Minibinder substitutions against tellurite resistance protein TerB

An isoleucine on a helix of the target, the tellurite resistance protein TerB from Flavobacteriaceae, sits among lysines, asparagines and other nonpolar residues. The starting binder, a 64-residue helical miniprotein, is modelled against this surface. Every structure and every effect on binding here comes from computational prediction, and none is measured.

Target sequence, possibly a single domain of the protein: MNTETHKILQFYQNLGKLFYAMSAIDNIVREEECKSVEELVKRHWLKLDFLDDNTKLEAEAAILETFKWLCRDKEYNAEDCYTSFVGFKRANPTFFTNEINSLILKTVGQISASFSGQNKSELILLAKLNIELKNV

Starting binder: MSDEELRKEAEELLEKIKEALKNGDYDEAQEYLDKFIEVLDAMESEEAMEELIEQAFEILDASQ

Computed backbone of the complex, before any changes:
């Protein structure tokens, strides 16, 4: 696997970590919530016009496999996953275009609004993410 | 510290977040947000906390 392909895989894996962090920041992620995240990923992240069909399938797999693994394993808490995402973003800023950042905020906002409504911990994480994505 | 005093402190921190974002000082904005969260954690009034969080998002949405 060359360096560019490895970084692209890491990008999608870190999106899975971010989506898990938002889902798990205040509670255990339930099966219904996992399925909602899967639907949001398919809706927003598989329709990217700049990706060919094979790359879209690999992106979906990387995001969702990372997310599902975190839901099952429970070894990593939400804060650790958020910190990992921020570390990747700051080391690899060229992935985080305005279009990508908007899609990230839309996806995470919809995760935070799913099922039980938003709470303080989710809103705080969303605010931290908002400022982080402005930091280029 | 009373909830009224905490609310005033939180509102001052919101203005500092707004100014930092306007100046492109995003690390400073994060530091003020951390302090804002500490003030919210000390508040007893859930309604005051919710109003302040709404104000924070208004600032973030207006920022470019």
């Amino acid at each position: 696997m060359n360096t560019e392909t490895h970084k692209i895989l890491q990008f999608y894996q870190n999106l899975g970590k971010l989506f898990y962090a938002m889902s798990a920041i205040d509670n255990i992620v339930r099966e219904e919530e996992c399925k909602s995240v899967e639907e949001l990923v398919k809706r927003h992240w598989l329709k990217l016009d700049f990706l060919d069909d094979n790359t879209k399938l690999e992106a979906e797999a990387a995001i969702l496999e990372t997310f599902k693994w975190l839901c099952r394993d429970k070894e990593y808490n939400a804060e650790d996953c958020y910190t990992s995402f921020v570390g990747f973003k700051r080391a690899n800023p060229t992935f985080f275009t305005n279009e990508i950042n908007s899609l990230i905020l839309k996806t995470v906002g919809q995760i935070s609004a799913s099922f039980s409504g938003q709470n303080k911990s989710e809103l705080i994480l969303l605010a931290k993410l908002n400022i982080e994505l402005k930091n280029v | 510290m009373s909830d009224e005093e905490l609310r005033k402190e939180a509102e001052e921190l919101l203005e500092k977040i707004k100014e930092a974002l306007k100046n492109g000082d995003y690390d400073e904005a994060q530091e003020y947000l951390d302090k804002f969260i500490e003030v919210l954690d000390a508040m007893e009034s859930e309604e005051a906390m919710e109003e302040l969080i709404e104000q924070a998002f208004e600032i973030l949405d207006a920022s470019q």

Residues numbered up to 64 belong to the binder, and those from 90 upward to the target. Each step makes one substitution in the template, the best design so far, which at first is the starting binder.

Step 1. Q: True or false: with glutamate in place of Tyr26, the binder is no longer predicted to bind as well as the template. A: True, it is predicted to bind far less well. Tyr26, in the binder's second helix, lies against the target's Lys134 and Asn135, whereas the variant has no reliable placement on the target. A carboxylate might seem a good partner for lysine, but it probably cannot replace the broad surface of the ring. Tyr26 stays.

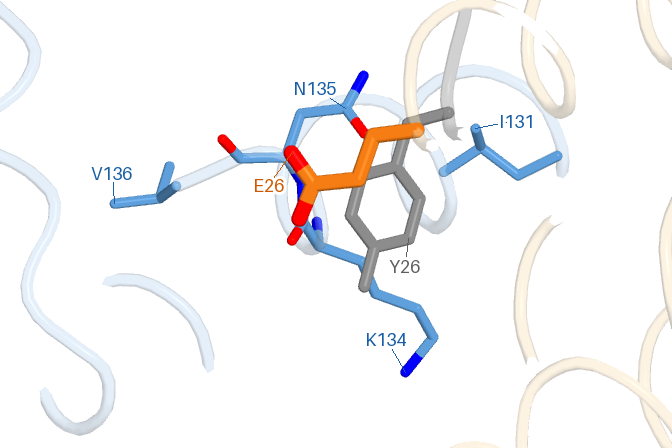
Glutamate in place of Tyr26 near the target's Ile131, Lys134, Asn135 and Val136, with the old side chain gray, the new one orange and target residues blue. Throughout, dashed lines are the polar contacts of just the one model drawn; some don't hold up in repeat predictions, and the text doesn't count them.

Step 2. Q: Claim: the variant with arginine in place of Ala29 is a better predicted binder than the template. Agree or disagree? A: Disagree; it is predicted to bind far worse. Ala29, also in the second helix, rests its methyl group on the target's Ile131. With arginine, no convincing complex emerges. The long, charged side chain probably has no room there, and the template keeps alanine.

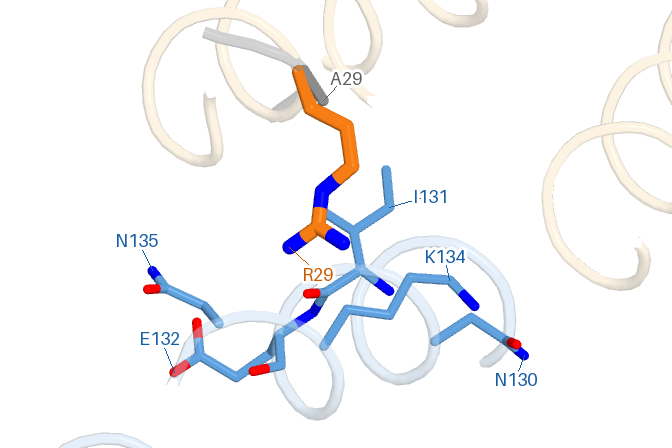
Arginine in place of Ala29, overlaid on the template's pose, with the target's Asn130, Ile131, Glu132, Lys134 and Asn135.

Step 3. Q: If leucine went into the binder in place of Gln30, would the modelled complex be more or less stable? A: Much less stable, by prediction. Gln30, in the second helix, touches Ile131 and hydrogen-bonds to the backbone of the target's Lys128. Leucine still touches Ile131 but cannot form that bond. Leu33 also loses contact with Ile131, and the backbone of Leu60 loses its hydrogen bond to Lys134. The glutamine amide seems to help align the surrounding interface, and it is kept.

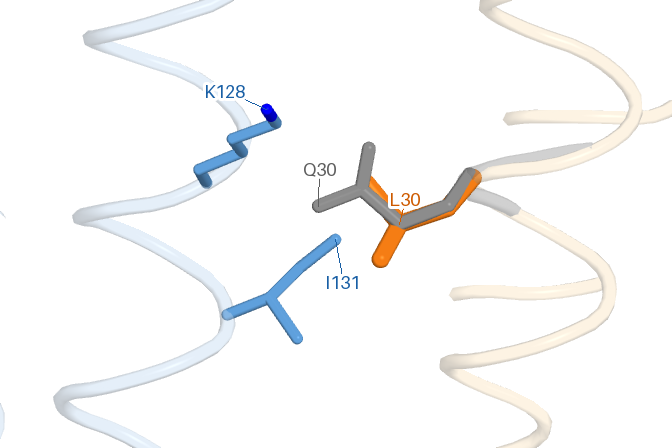
Leucine in place of Gln30, with the old binder overlaid on the new pose, beside the target's Lys128 and Ile131.

Step 4. Q: Compare the template with a variant carrying valine in place of Leu33: which is predicted to bind more tightly? A: The template, by a wide margin. Leu33 reaches from the second helix to the target's Ala127, Lys128 and Ile131, while the valine variant cannot be positioned with confidence. Valine is nonpolar too, but it is shorter and branches next to the backbone, so it probably fails to fill this space. Leu33 remains.

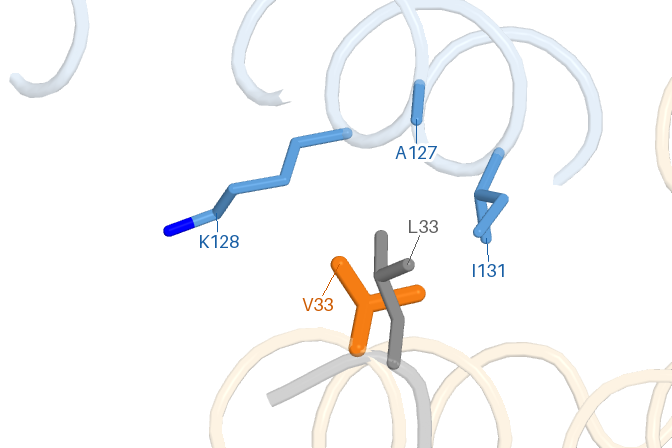
Valine in place of Leu33, with the target's Ala127, Lys128 and Ile131.

Step 5. Q: True or false: with glutamine in place of Met49, the binder is no longer predicted to bind as well as the template. A: False; it is now predicted to bind better. Met49, in the third helix, lies against the target's Lys120. Glutamine only grazes that lysine, and the binder's Ile53 now contacts it. The benefit may come from a small resettling of this end of the interface, though the contacts do not establish a cause. The Gln49 variant becomes the template.

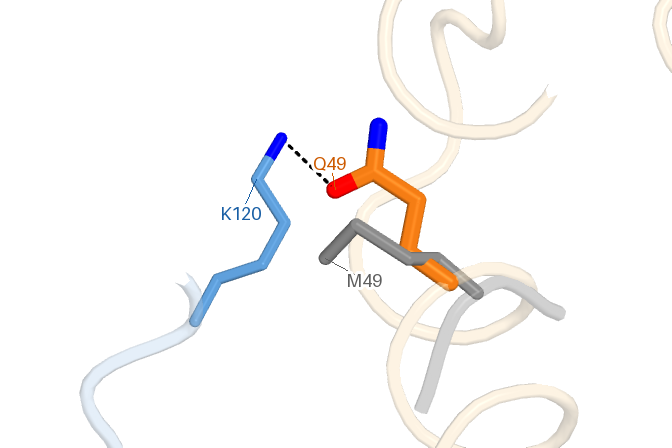
Glutamine in place of Met49, beside the target's Lys120.

Step 6. Q: Claim: the variant with alanine in place of Ile37 is a better predicted binder than the template. Agree or disagree? A: Agree, it is predicted to bind better. Both side chains at this second-helix position touch the target's Ile124. With alanine, the binder's Phe36 also reaches Ile124, and Asp34 forms a salt bridge with Lys128. The smaller residue plausibly lets the helix settle closer to the target. The template now carries Ala37 and Gln49.

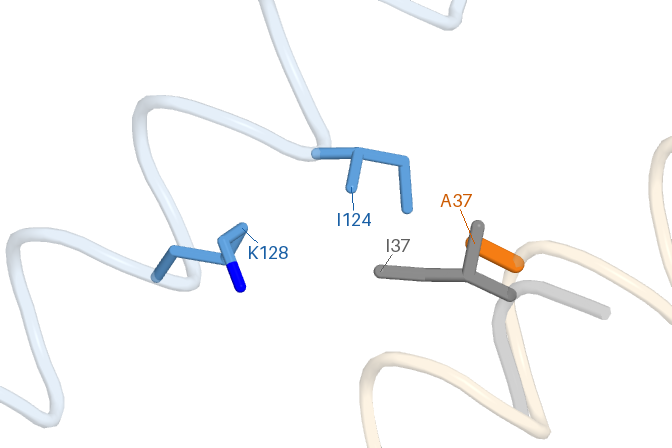
Alanine in place of Ile37, with the target's Ile124 and Lys128.

Step 7. Q: If aspartate went in for Glu44, would the modelled complex be more or less stable? A: About equally stable in the prediction. Position 44 is in a binder loop, and neither residue makes lasting contact with the target. Shortening the side chain while keeping its charge apparently matters little here. The template is unchanged.

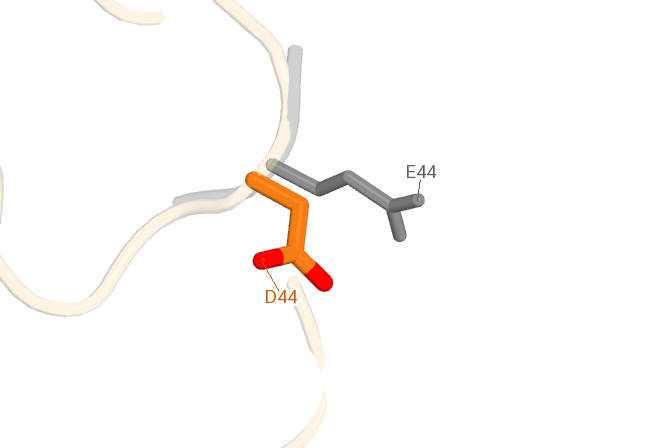
Aspartate in place of Glu44, with no target residue near enough to be drawn.

Step 8. Q: Compare the template with a variant carrying aspartate in place of Glu50: which is predicted to bind more tightly? A: Neither; their predicted binding looks equivalent. Although position 50 lies in the third helix, next to Gln49, neither acid engages the target consistently. There seems to be no interaction to gain or lose, and Glu50 stays.

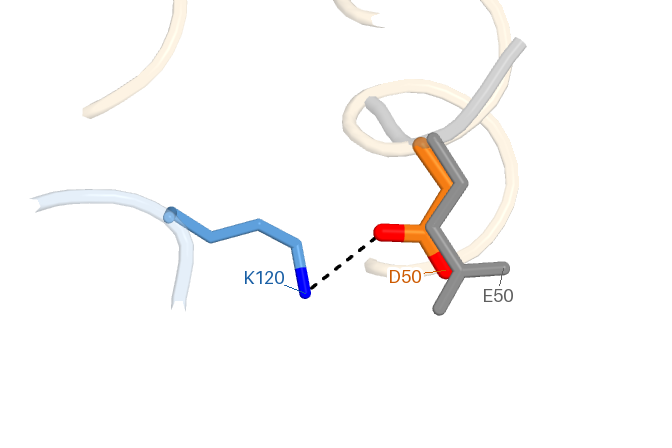
Aspartate in place of Glu50, with the target's Lys120.

Step 9. Q: True or false: with tryptophan in place of Phe57, the binder is no longer predicted to bind as well as the template. A: False; it is predicted to bind about as well. Phe57, in the third helix, covers the target's Leu123, Leu126 and Ala127. Tryptophan still covers Leu126 and Ala127, and it hydrogen-bonds to the backbone of Leu123, as its ring NH allows.

Elsewhere, Asp27 gains a hydrogen bond to Asn135 and Gln30 settles against Lys128, while Ala37 leaves Ile124 and the salt bridge from Asp41 to Lys120 breaks. Gains and losses appear to cancel, so Phe57 is retained.

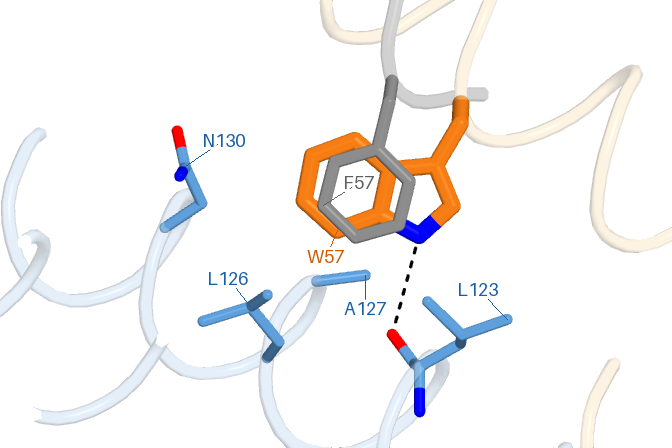
Tryptophan in place of Phe57, with the target's Leu123, Leu126, Ala127 and Asn130.

Step 10. Q: Claim: the variant with glycine in place of Ala29 is a better predicted binder than the template. Agree or disagree? A: Disagree; the predictions are about equal. Without the methyl group, position 29 only brushes Ile131. That contact seems dispensable, which suggests that arginine's problem is what it adds to the site. Ala29 stays.

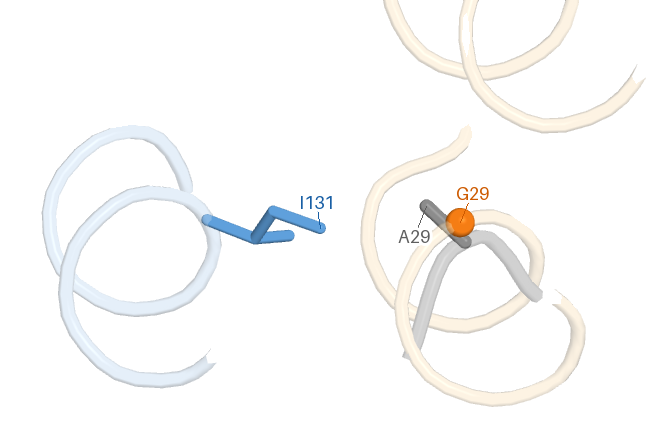
Glycine in place of Ala29, beside the target's Ile131.

Step 11. Q: If isoleucine went in for Phe57, would the modelled complex be more or less stable? A: Less stable, by prediction. Isoleucine keeps the contact with Leu123 but misses Leu126 and Ala127, and a new hydrogen bond from Asp27 to Asn135 does not make up for it. Since phenylalanine and tryptophan perform alike, this patch appears to favor the reach of an aromatic ring. The template keeps Phe57.

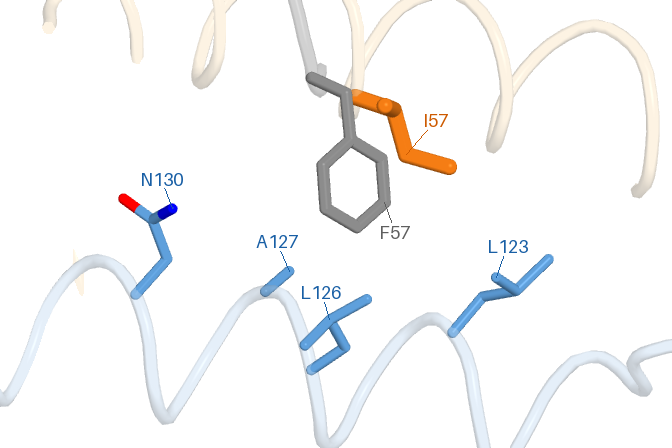
Isoleucine in place of Phe57, with the target's Leu123, Leu126, Ala127 and Asn130.

Step 12. Q: Compare the template with a variant carrying glutamate in place of Ala29: which is predicted to bind more tightly? A: The template, by far. Where alanine sits against Ile131, glutamate leaves the binder without a dependable docking position. Both signs of charge now fare badly here, pointing to excess bulk, the cost of burying a charge, or both. The substitution is dropped.

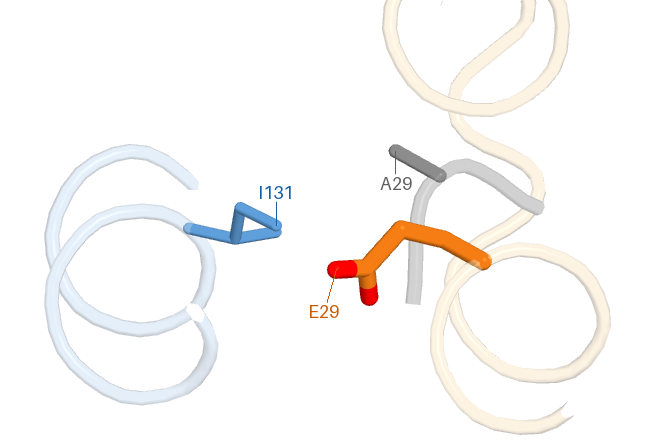
Glutamate in place of Ala29, beside the target's Ile131.

Step 13. Q: True or false: with phenylalanine in place of Gln49, the binder is no longer predicted to bind as well as the template. A: False; predicted binding is much the same. Glutamine hardly meets Lys120, whereas the ring lies against both Lys120 and Leu123. However, Phe36 loses Ile124, Ile53 loses Lys120, and the salt bridge from Asp41 to Lys120 disappears, apparently an even trade. Since a nonpolar ring matches glutamine, polarity alone is unlikely to explain step 5. Gln49 remains.

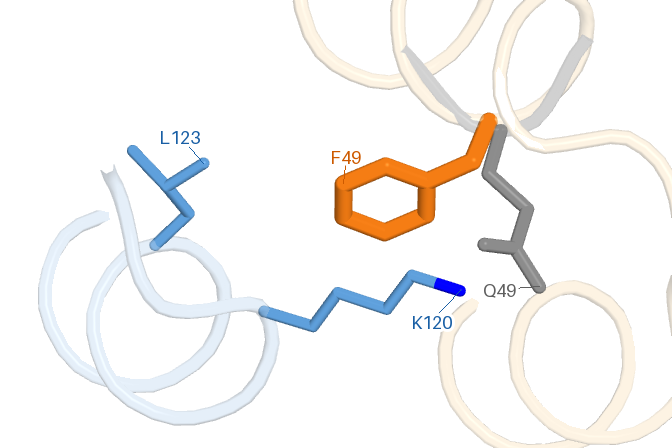
Phenylalanine in place of Gln49, with the target's Lys120 and Leu123.

Step 14. Q: Claim: the variant with serine in place of Asp34 is a better predicted binder than the template. Agree or disagree? A: Disagree; predicted binding is about level. Asp34, in the second helix, forms a salt bridge with Lys128, which the short, neutral serine scarcely reaches. The bridge seems to add little, as is common for charge pairs exposed to water, so it is probably not the main source of the gain in step 6. Asp34 stays.

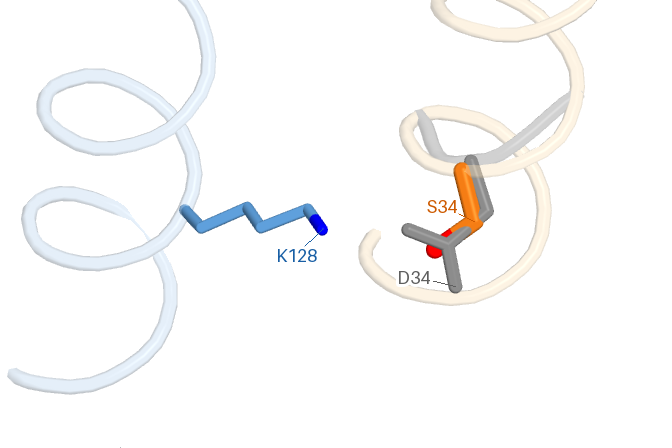
Serine in place of Asp34, beside the target's Lys128.

Step 15. Q: If arginine went in for Leu60, would the modelled complex be more or less stable? A: Far less stable in the prediction. Leu60, in the third helix, nestles against the target's Ala127, Asn130 and Ile131, and its backbone hydrogen-bonds to Lys134. Arginine keeps only the contact with Asn130. Ala29 also loses Ile131, although Asp27 gains a hydrogen bond to Asn135. A long, charged side chain seems poorly suited to this largely nonpolar spot, and Leu60 is kept.

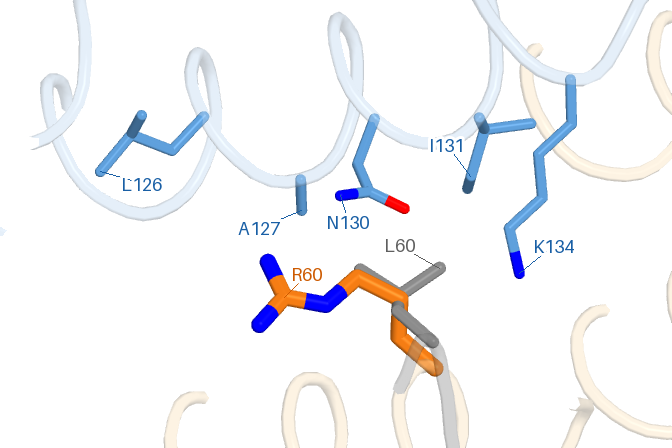
Arginine in place of Leu60, with the target's Leu126, Ala127, Asn130, Ile131 and Lys134.

Step 16. Q: Compare the template with a variant carrying valine in place of Ala29: which is predicted to bind more tightly? A: The template, by a large margin. Alanine fits against Ile131, but valine yields no trustworthy bound arrangement. Valine is uncharged, so size is the simplest reading of this position: glycine and alanine fit, while valine, glutamate and arginine probably crowd it. Alanine stays.

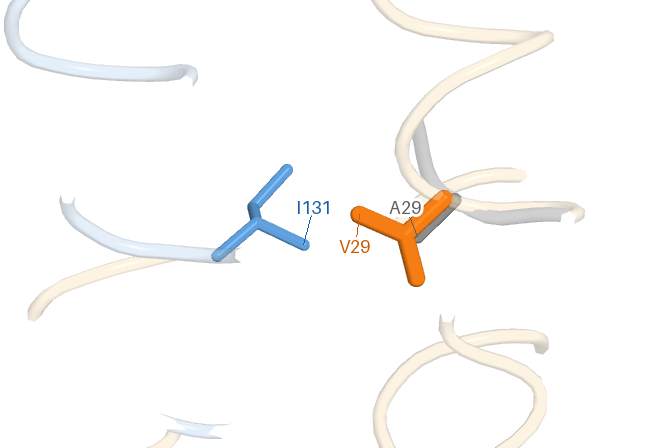
Valine in place of Ala29, overlaid on the template's pose, beside the target's Ile131.

Step 17. Q: True or false: with valine in place of Ile53, the binder is no longer predicted to bind as well as the template. A: False; it is predicted to bind about equally well. Ile53, in the third helix, touches Lys120 and Leu123, and valine keeps only Leu123. The Lys120 contact gained in step 5 therefore seems to matter little, leaving that improvement without a clear explanation. Ile53 is retained.

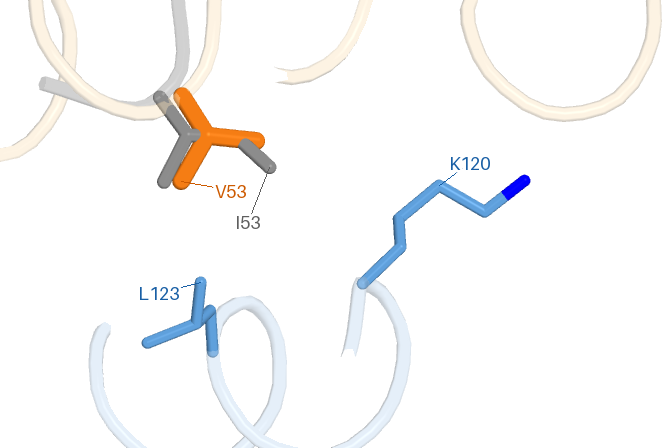
Valine in place of Ile53, with the target's Lys120 and Leu123.

The best design overall carries glutamine in place of Met49 and alanine in place of Ile37. It is predicted to bind better than the starting binder, with a confidently modelled interface.

Final binder: MSDEELRKEAEELLEKIKEALKNGDYDEAQEYLDKFAEVLDAMESEEAQEELIEQAFEILDASQ

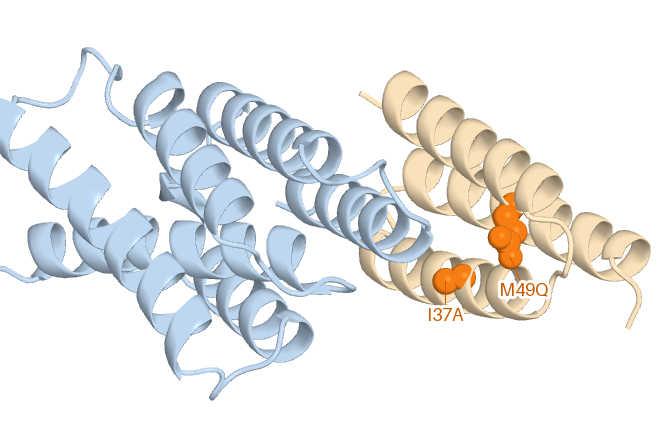
The whole final complex, with the target pale blue, the binder pale orange and the side chains that differ from the start as orange spheres.

The predictions favor a binder that fits closely around the target's Ile131 and Ala127. That means leucines at binder positions 33 and 60, a glutamine at 30 that can hydrogen-bond to the backbone of Lys128, and a tyrosine at 26 lying along Ile131, Lys134 and Asn135. Position 29 should be no larger than alanine. Position 57 does best with an aromatic ring spanning Leu123, Leu126 and Ala127, and alanine is preferred to isoleucine at 37, opposite Ile124.

The predictions allow more freedom at the edges, accepting glutamine or phenylalanine at 49, isoleucine or valine at 53, aspartate or serine at 34, and either acid at 44 and 50. They weigh against crowding position 29, shortening the side chain at 33 or 57, replacing the amide at 30 with a nonpolar group, and putting glutamate at 26 or arginine at 60.